The starting design was a 124-residue nanobody set against a largely helical face of the Lin1263 protein, which it met with all three CDR loops and part of its framework. All structures and binding outcomes described here are computational predictions, and none comes from an assay.

Target sequence: MREDIQRLKDKADTAKMKYHRNIIDRETAKKQIIPYAEAFNTRSKEIAKKYNQKPKLLSVAAFLR

Starting nanobody: EVQLLESGGGEVQPGGSLRLSCAASGFTLSNYGMSWYRQAPGKQREWVSYIDSAGNIYYAESVKGRFTISRDNAKNTLYLQMSSLRAEDTAVYYCAKVTLTDDDSEDGLIDLVWGQGTLVTVKP

Folding the sequences together gives this model.
């Protein structure tokens, strides 16, 4: 079963949509995206270290753009 | 130097409770987002809970209603109060400081500075 990372992504996507619809401000949206970005980046770094590859990392600012 | 020192792990019966502590040094804990993660044997490290600098709190669905994240600014310490513990909660628990890395931009890239972990064993 896909874990809490997918649930975090769903919440981050919702925050992005609400921000673009002017329902929430940018700071509120960023706070809802941070848990997704940290969990994603943590897993990405673990995978990259295991395979000696460059990790793919999320930027909160880029996510909201 | 930034250090995070987890404690409070141990052996507990199903349905039991434990409080984990994460003593922070080298920074003011309340100025940063702080997370709890856990890693069960043979599994990837998984997110458990997060508290931001403004005090907003988030939980993984599997722990919502059973775990409570909090902090004590006077002690510079993060807590995870765990109750109604189950066998699947058996793991090494890590606290983490949210940091910026590899970027000059306002938001930067989100990264974590980790503690060494504390083992929680829920007996079958």
């Amino acid at each position: 079963m896909r874990e809490d990372i997918q649930r975090l992504k769903d919440k981050a996507d919702t925050a992005k949509m609400k921000y673009h619809r002017n329902i929430i401000d940018r700071e509120t949206a960023k706070k809802q995206i941070i848990p997704y970005a940290e969990a994603f980046n943590t897993r990405s770094k673990e995978i990259a270290k295991k395979y000696n590859q460059k990790p793919k990392l999320l930027s909160v600012a880029a996510f909201l753009r | 130097e930034v250090q995070l020192l987890e404690s409070g792990g141990g052996e507990v019966q199903p349905g039991g409770s434990l409080r984990l502590s994460c003593a922070a040094s080298g920074f003011t804990l309340s100025n940063y987002g702080m997370s709890w993660y856990r890693q069960a044997p043979g599994k990837q490290r998984e997110w458990v809970s997060y508290i931001d600098s403004a005090g907003n709190i988030y939980y993984a669905e599997s722990v919502k209603g059973r775990f409570t994240i909090s902090r004590d600014n006077a002690k510079n310490t993060l807590y995870l109060q765990m109750s109604s513990l189950r066998a699947e909660d058996t793991a090494v628990y890590y606290c983490a400081k949210v940091t910026l890395t590899d970027d000059d931009s306002e938001d930067g890239l989100i990264d974590l500075v980790w503690g060494q972990g504390t083992l929680v064993t829920v007996k079958p």

Residues are numbered sequentially along each chain, not by an antibody scheme. Target Glu38 lay at the center of the site, hydrogen-bonded to binder Ser35 and surrounded by binder Tyr50, Ile110 and Leu112. In CDR3, Asp107 formed salt bridges with target Arg26 and Lys30, and Asp111 with target Lys45. Framework residues Trp47 and Trp114 rested on target Leu8 and Thr42, respectively.

Each mutant was made from the baseline, meaning the best nanobody so far, and compared with it.

## Mutant 1: position 108

With p.Gly108Ala in CDR3, the modelled interface deteriorated. The glycine had only grazed target Val60, yet the alanine mutant could not be placed reliably on the target. Glycine permits backbone shapes and close approaches that other residues resist, so even a methyl group may have disturbed the loop. The baseline was kept.

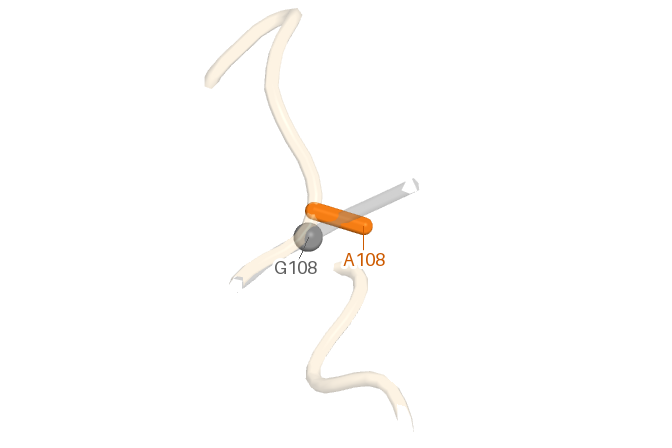
Close-up of p.Gly108Ala, with the old residue gray and the new one orange; target residues, blue in other close-ups, are too distant to be drawn. In every panel, a dashed line is a polar contact in that particular model; the text goes by what most predictions agree on, which may be fewer bonds.

## Mutant 2: position 98

The CDR3 mutation p.Val98Tyr made the modelled interface deteriorate. Valine had lightly touched target Glu38, whereas tyrosine left no dependable binding arrangement. The aromatic ring was probably too large for this space, and valine stayed.

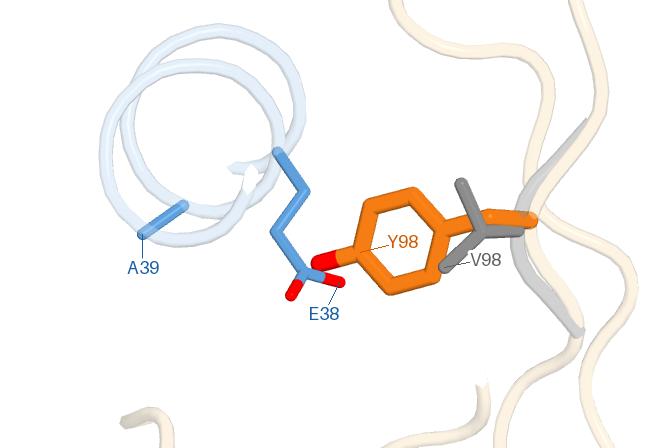
The p.Val98Tyr mutant laid onto the baseline pose, beside target Glu38 and Ala39.

## Mutant 3: position 111

After p.Asp111Asn in CDR3, the modelled interface was essentially unchanged. Asparagine resembles aspartate in shape but lacks its charge, and the salt bridge to target Lys45 disappeared without replacement. That bridge apparently contributed little, as is common when water competes for charged groups. The mutation was not retained.

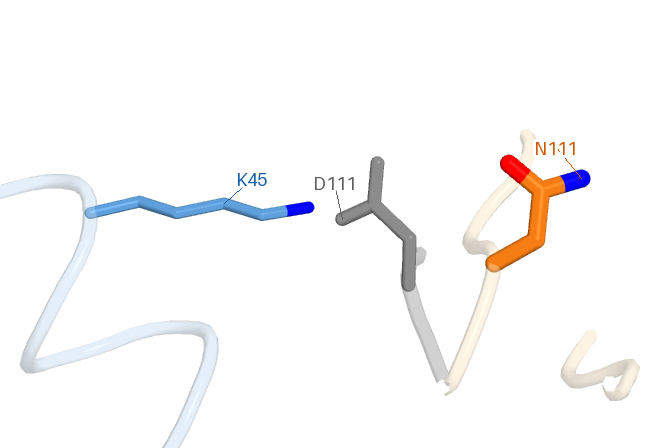
The p.Asp111Asn site with target Lys45.

## Mutant 4: position 112

The modelled interface improved greatly with p.Leu112Tyr in CDR3. Leucine had lain against target Glu38, while tyrosine only brushed it, and the whole nanobody shifted. Binder Trp47 now pressed against target Glu38 and hydrogen-bonded to it, binder Gln44 reached target Lys49, and binder Ala60 left target Asp4.

The benefit therefore seems to have come from the new seating of the framework more than from any contact of the tyrosine itself. This mutant became the baseline.

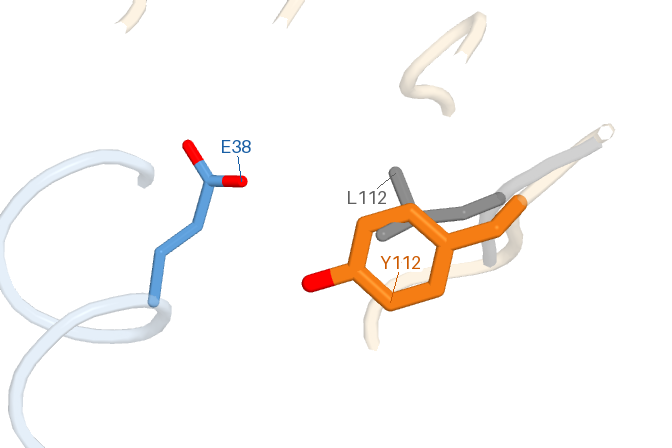
The p.Leu112Tyr site near target Glu38, with the previous binder laid onto the new pose.

## Mutant 5: positions 35 and 100

When p.Ser35Lys in CDR1 was combined with p.Leu100Tyr in CDR3, the modelled interface deteriorated sharply. Ser35 had hydrogen-bonded to target Glu38, and Leu100 had nestled among target Lys30, Ile34 and Val60. No credible pose remained. Although lysine might seem a good partner for glutamate, both mutations added bulk at occupied sites, and either could have caused the loss. Neither was kept.

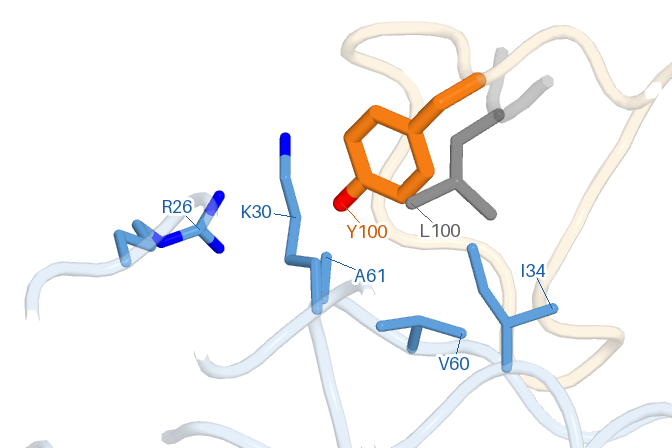
The p.Leu100Tyr mutation laid onto the baseline pose, among target Arg26, Lys30, Ile34, Val60 and Ala61.

## Mutant 6: position 106

Shortening a CDR3 side chain by p.Glu106Asp left the modelled interface about the same. Glutamate had skimmed target Ser59 and Arg65, and aspartate made no lasting contact. Such marginal interactions appeared dispensable, and the baseline stood.

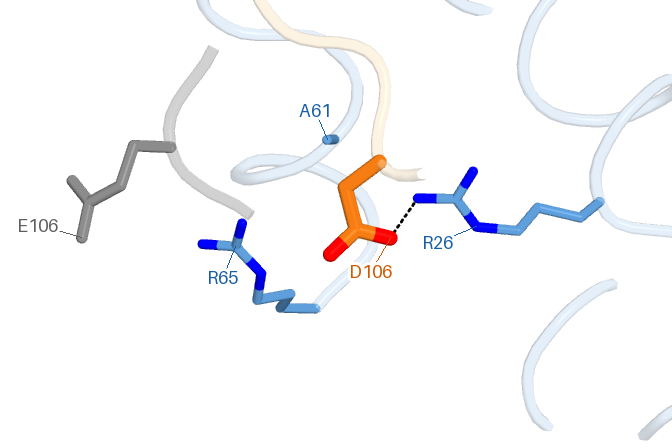
The p.Glu106Asp site with target Arg26, Ala61 and Arg65, the previous binder laid onto the new pose.

## Mutant 7: position 107

The modelled interface held steady with p.Asp107Thr in CDR3. In this baseline, Asp107 no longer made its original salt bridges and merely brushed target Ser59. Threonine gained a hydrogen bond to that serine involving the backbone, but an extra bond need not bring a net benefit. The mutation was not carried forward.

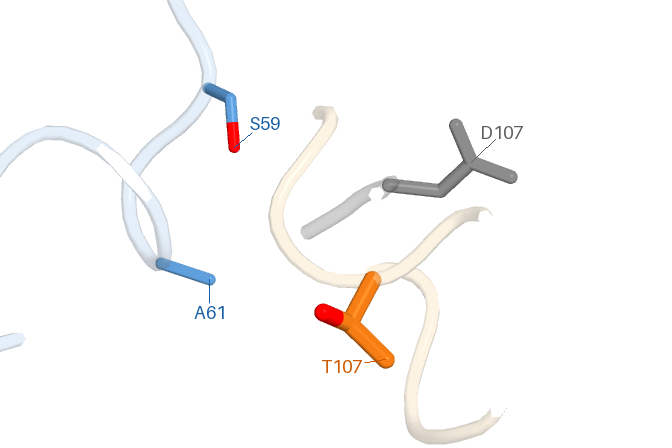
The p.Asp107Thr site with target Ser59 and Ala61.

## Mutant 8: position 108

Introduced into the baseline carrying Tyr112, p.Gly108Ala caused the modelled interface to deteriorate severely. Here the backbone of Gly108 had hydrogen-bonded to the backbone of target Val60, and with alanine no reliable complex emerged. Such a bond needs a close, well-oriented approach, which the methyl group plausibly obstructed. Glycine was retained.

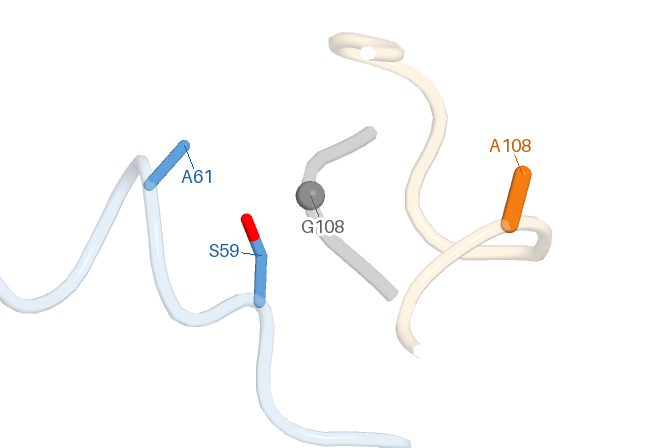
The p.Gly108Ala mutant laid onto the baseline pose, near target Ser59 and Ala61.

## Mutant 9: positions 54 and 111

Together, p.Ala54Asp in CDR2 and p.Asp111Lys in CDR3 improved the modelled interface. Ala54 had made no persistent contact, whereas Asp54 formed a salt bridge with target Lys31. Position 111 had no steady partner on the target before or after its charge was reversed. The new bridge is the more visible explanation, although the paired mutations prevent assigning it the credit. Both entered the baseline.

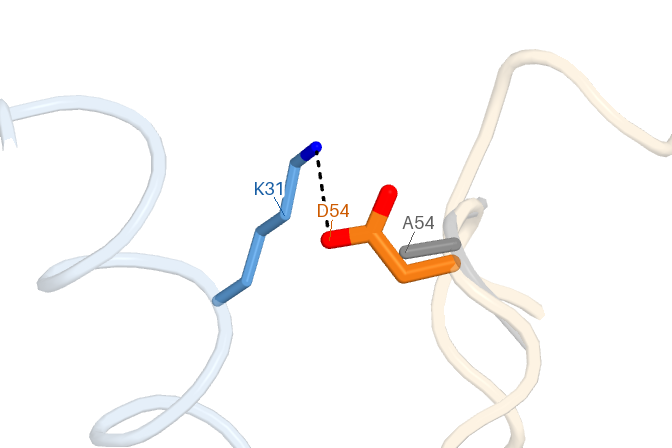
The p.Ala54Asp site with target Lys31.

## Mutant 10: positions 35 and 103

A large deterioration of the modelled interface followed p.Ser35Tyr in CDR1 with p.Asp103Ser in CDR3. The mutant had no trustworthy pose. Because Ser35 had bonded to target Glu38 while Asp103 had no stable contact, crowding by the tyrosine is the likelier cause, though an effect on CDR3 shape cannot be excluded. The pair was discarded.

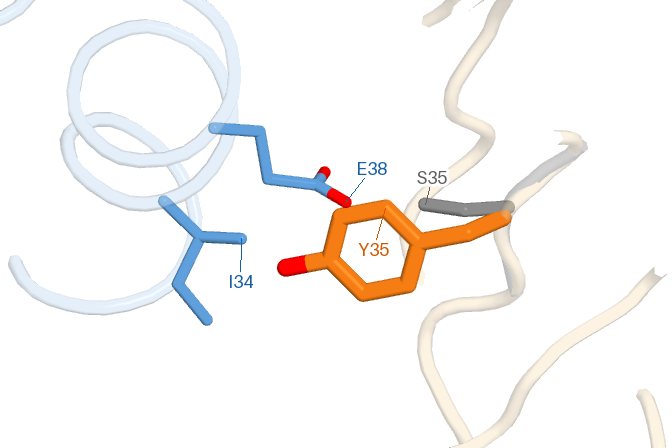
The p.Ser35Tyr mutation laid onto the baseline pose, beside target Ile34 and Glu38.

## Mutant 11: positions 52 and 110

With p.Asp52Ile in CDR2 and p.Ile110Thr in CDR3, the modelled interface deteriorated greatly. Asp52 had rested against target Lys31, and Ile110 against target Ala37 and Glu38; afterward, the nanobody's placement was uncertain. One mutation removed a negative charge beside a lysine, and the other made a packing side chain smaller and more polar. Either could have been costly, and neither was adopted.

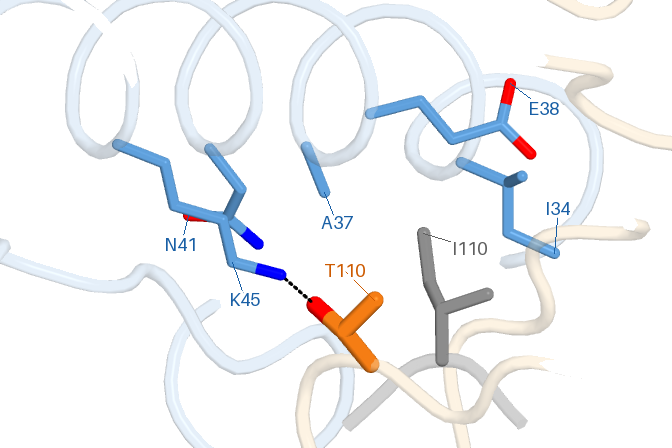
The p.Ile110Thr site with target Ile34, Ala37, Glu38, Asn41 and Lys45.

## Mutant 12: position 35

On its own, p.Ser35Phe made the modelled interface deteriorate severely. Phenylalanine cannot reproduce the serine's hydrogen bond to target Glu38, and no convincing pose was found. This single mutation showed that a change at position 35 could suffice for a large loss. Taken with the lysine and tyrosine mutants, it suggested a tight space suited to a small polar residue. Serine stayed.

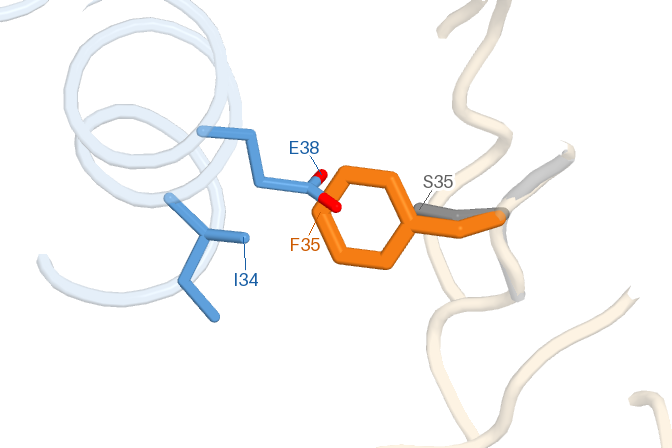
The p.Ser35Phe mutant laid onto the baseline pose, beside target Ile34 and Glu38.

## Mutant 13: positions 54 and 100

The modelled interface deteriorated steeply under p.Asp54Lys in CDR2 and p.Leu100Ser in CDR3. The salt bridge to target Lys31 gave way to a glancing contact between like charges, and Ser100 did not maintain the leucine's packing against target Lys30, Ile34 and Val60.

The changes also spread. Binder Tyr37 and Ile110 lost their packing against target Glu38, while binder Glu61 lost its salt bridge to target Arg7 and lay near the like-charged target Asp4. A new hydrogen bond from binder Tyr112 to target Glu38 evidently did not compensate. Lost charge pairing and lost hydrophobic contact may both have mattered, and the baseline was kept.

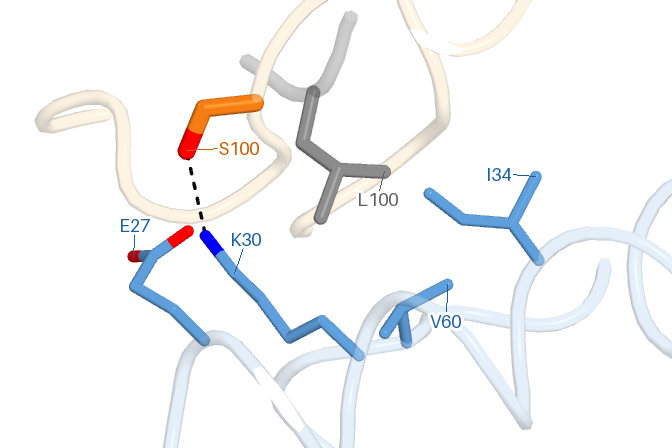
The p.Leu100Ser site with target Glu27, Lys30, Ile34 and Val60.

## Mutant 14: positions 52 and 112

Pairing p.Asp52Trp in CDR2 with p.Tyr112Asn in CDR3 brought a major deterioration of the modelled interface. Asp52 had lain against target Lys31, and Tyr112 had just reached target Glu38. The mutant could not be positioned with confidence. A bulky, uncharged tryptophan may fit poorly beside the lysine, but its effect could not be separated from that of the asparagine. Both were dropped.

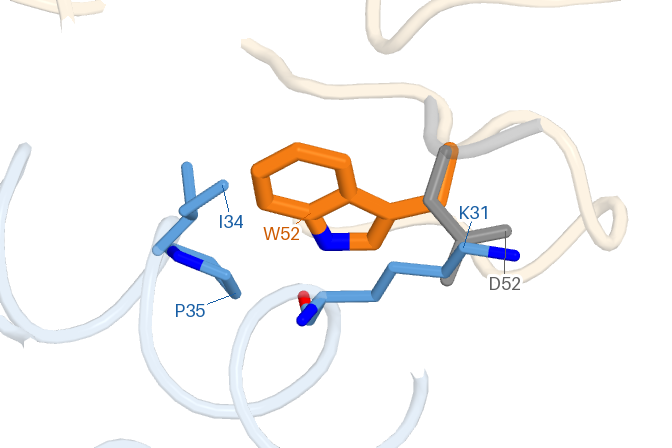
The p.Asp52Trp mutation laid onto the baseline pose, near target Lys31, Ile34 and Pro35.

## Mutant 15: positions 105 and 112

With p.Ser105Asp and the reversion p.Tyr112Leu, both in CDR3, the modelled interface improved. Position 105 made no steady contact as either residue, and leucine, like tyrosine, only grazed target Glu38. Elsewhere, binder Ile110 gained packing against target Ile34.

The contacts at the mutated positions do not explain the gain. Tyr112 was nevertheless dispensable in this setting, which illustrates how the value of a residue can depend on the rest of the sequence. Both mutations were carried forward.

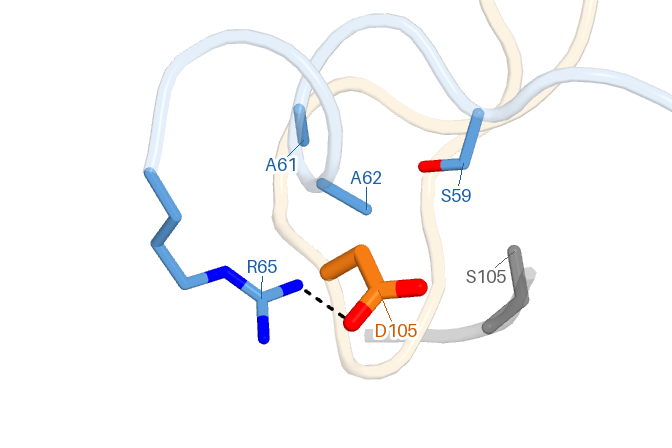
The p.Ser105Asp site with target Ser59, Ala61, Ala62 and Arg65, the previous binder laid onto the new pose.

## Mutant 16: position 52

After p.Asp52Gln in CDR2, the modelled interface deteriorated greatly. Aspartate had sat against target Lys31, and glutamine yielded no dependable pose. Like the isoleucine and tryptophan tried here, glutamine is uncharged and larger than aspartate, so the position probably needs a short side chain, a negative charge or both. The baseline stood.

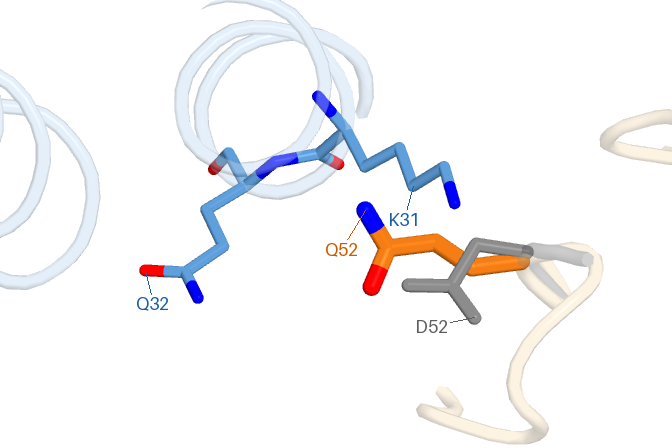
The p.Asp52Gln mutant laid onto the baseline pose, near target Lys31 and Gln32.

## The best design and what the target favors

Mutant 15 was the best of the series, with a confidently predicted interface that was greatly improved over the start. It carried p.Ala54Asp, p.Ser105Asp and p.Asp111Lys, position 112 having returned to leucine.

Its sequence: EVQLLESGGGEVQPGGSLRLSCAASGFTLSNYGMSWYRQAPGKQREWVSYIDSDGNIYYAESVKGRFTISRDNAKNTLYLQMSSLRAEDTAVYYCAKVTLTDDDDEDGLIKLVWGQGTLVTVKP

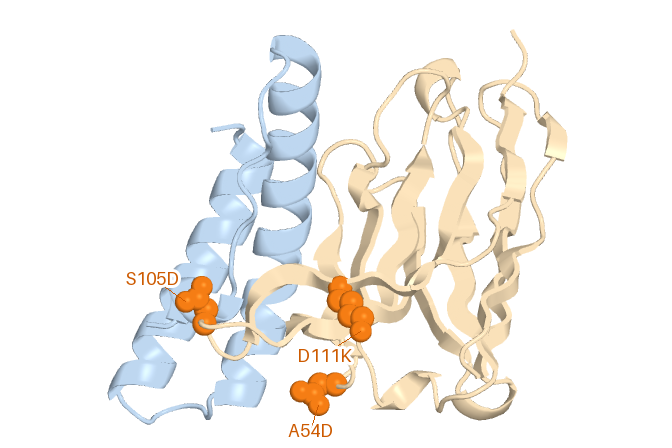
The whole final complex, with the target pale blue, the binder pale orange and the side chains that differ from the start as orange spheres.

The predictions favor a binder that surrounds target Glu38 with hydrogen-bond donors, here the small Ser35 and the framework aromatics Tyr37 and Trp47. Around this center they favor nonpolar packing: binder Trp47, Tyr50 and Tyr58 over the patch formed by target Leu8, Ile34 and Pro35, binder Leu100 against target Lys30, Ile34 and Val60, and binder Ile110 against target Ile34, Ala37 and Glu38. The evidence for this packing is less direct, since these aromatics were never varied and Leu100 and Ile110 were changed only in double mutants.

Near target Lys31, the predictions favor short acidic side chains at binder positions 52 and 54, flanking the hydrogen-bonding Ser53. They also favor glycine at binder position 108, whose backbone pairs with target Val60 while the neighboring Leu109 covers target Leu57 and Ser59. Binder positions 106, 107 and 111 appear more tolerant, and either leucine or tyrosine can serve at 112, depending on context. The changes to avoid, by these predictions, are added bulk at binder positions 35, 98 and 108, larger neutral residues at 52, and probably a positive charge at 54 or small polar residues at 100 and 110.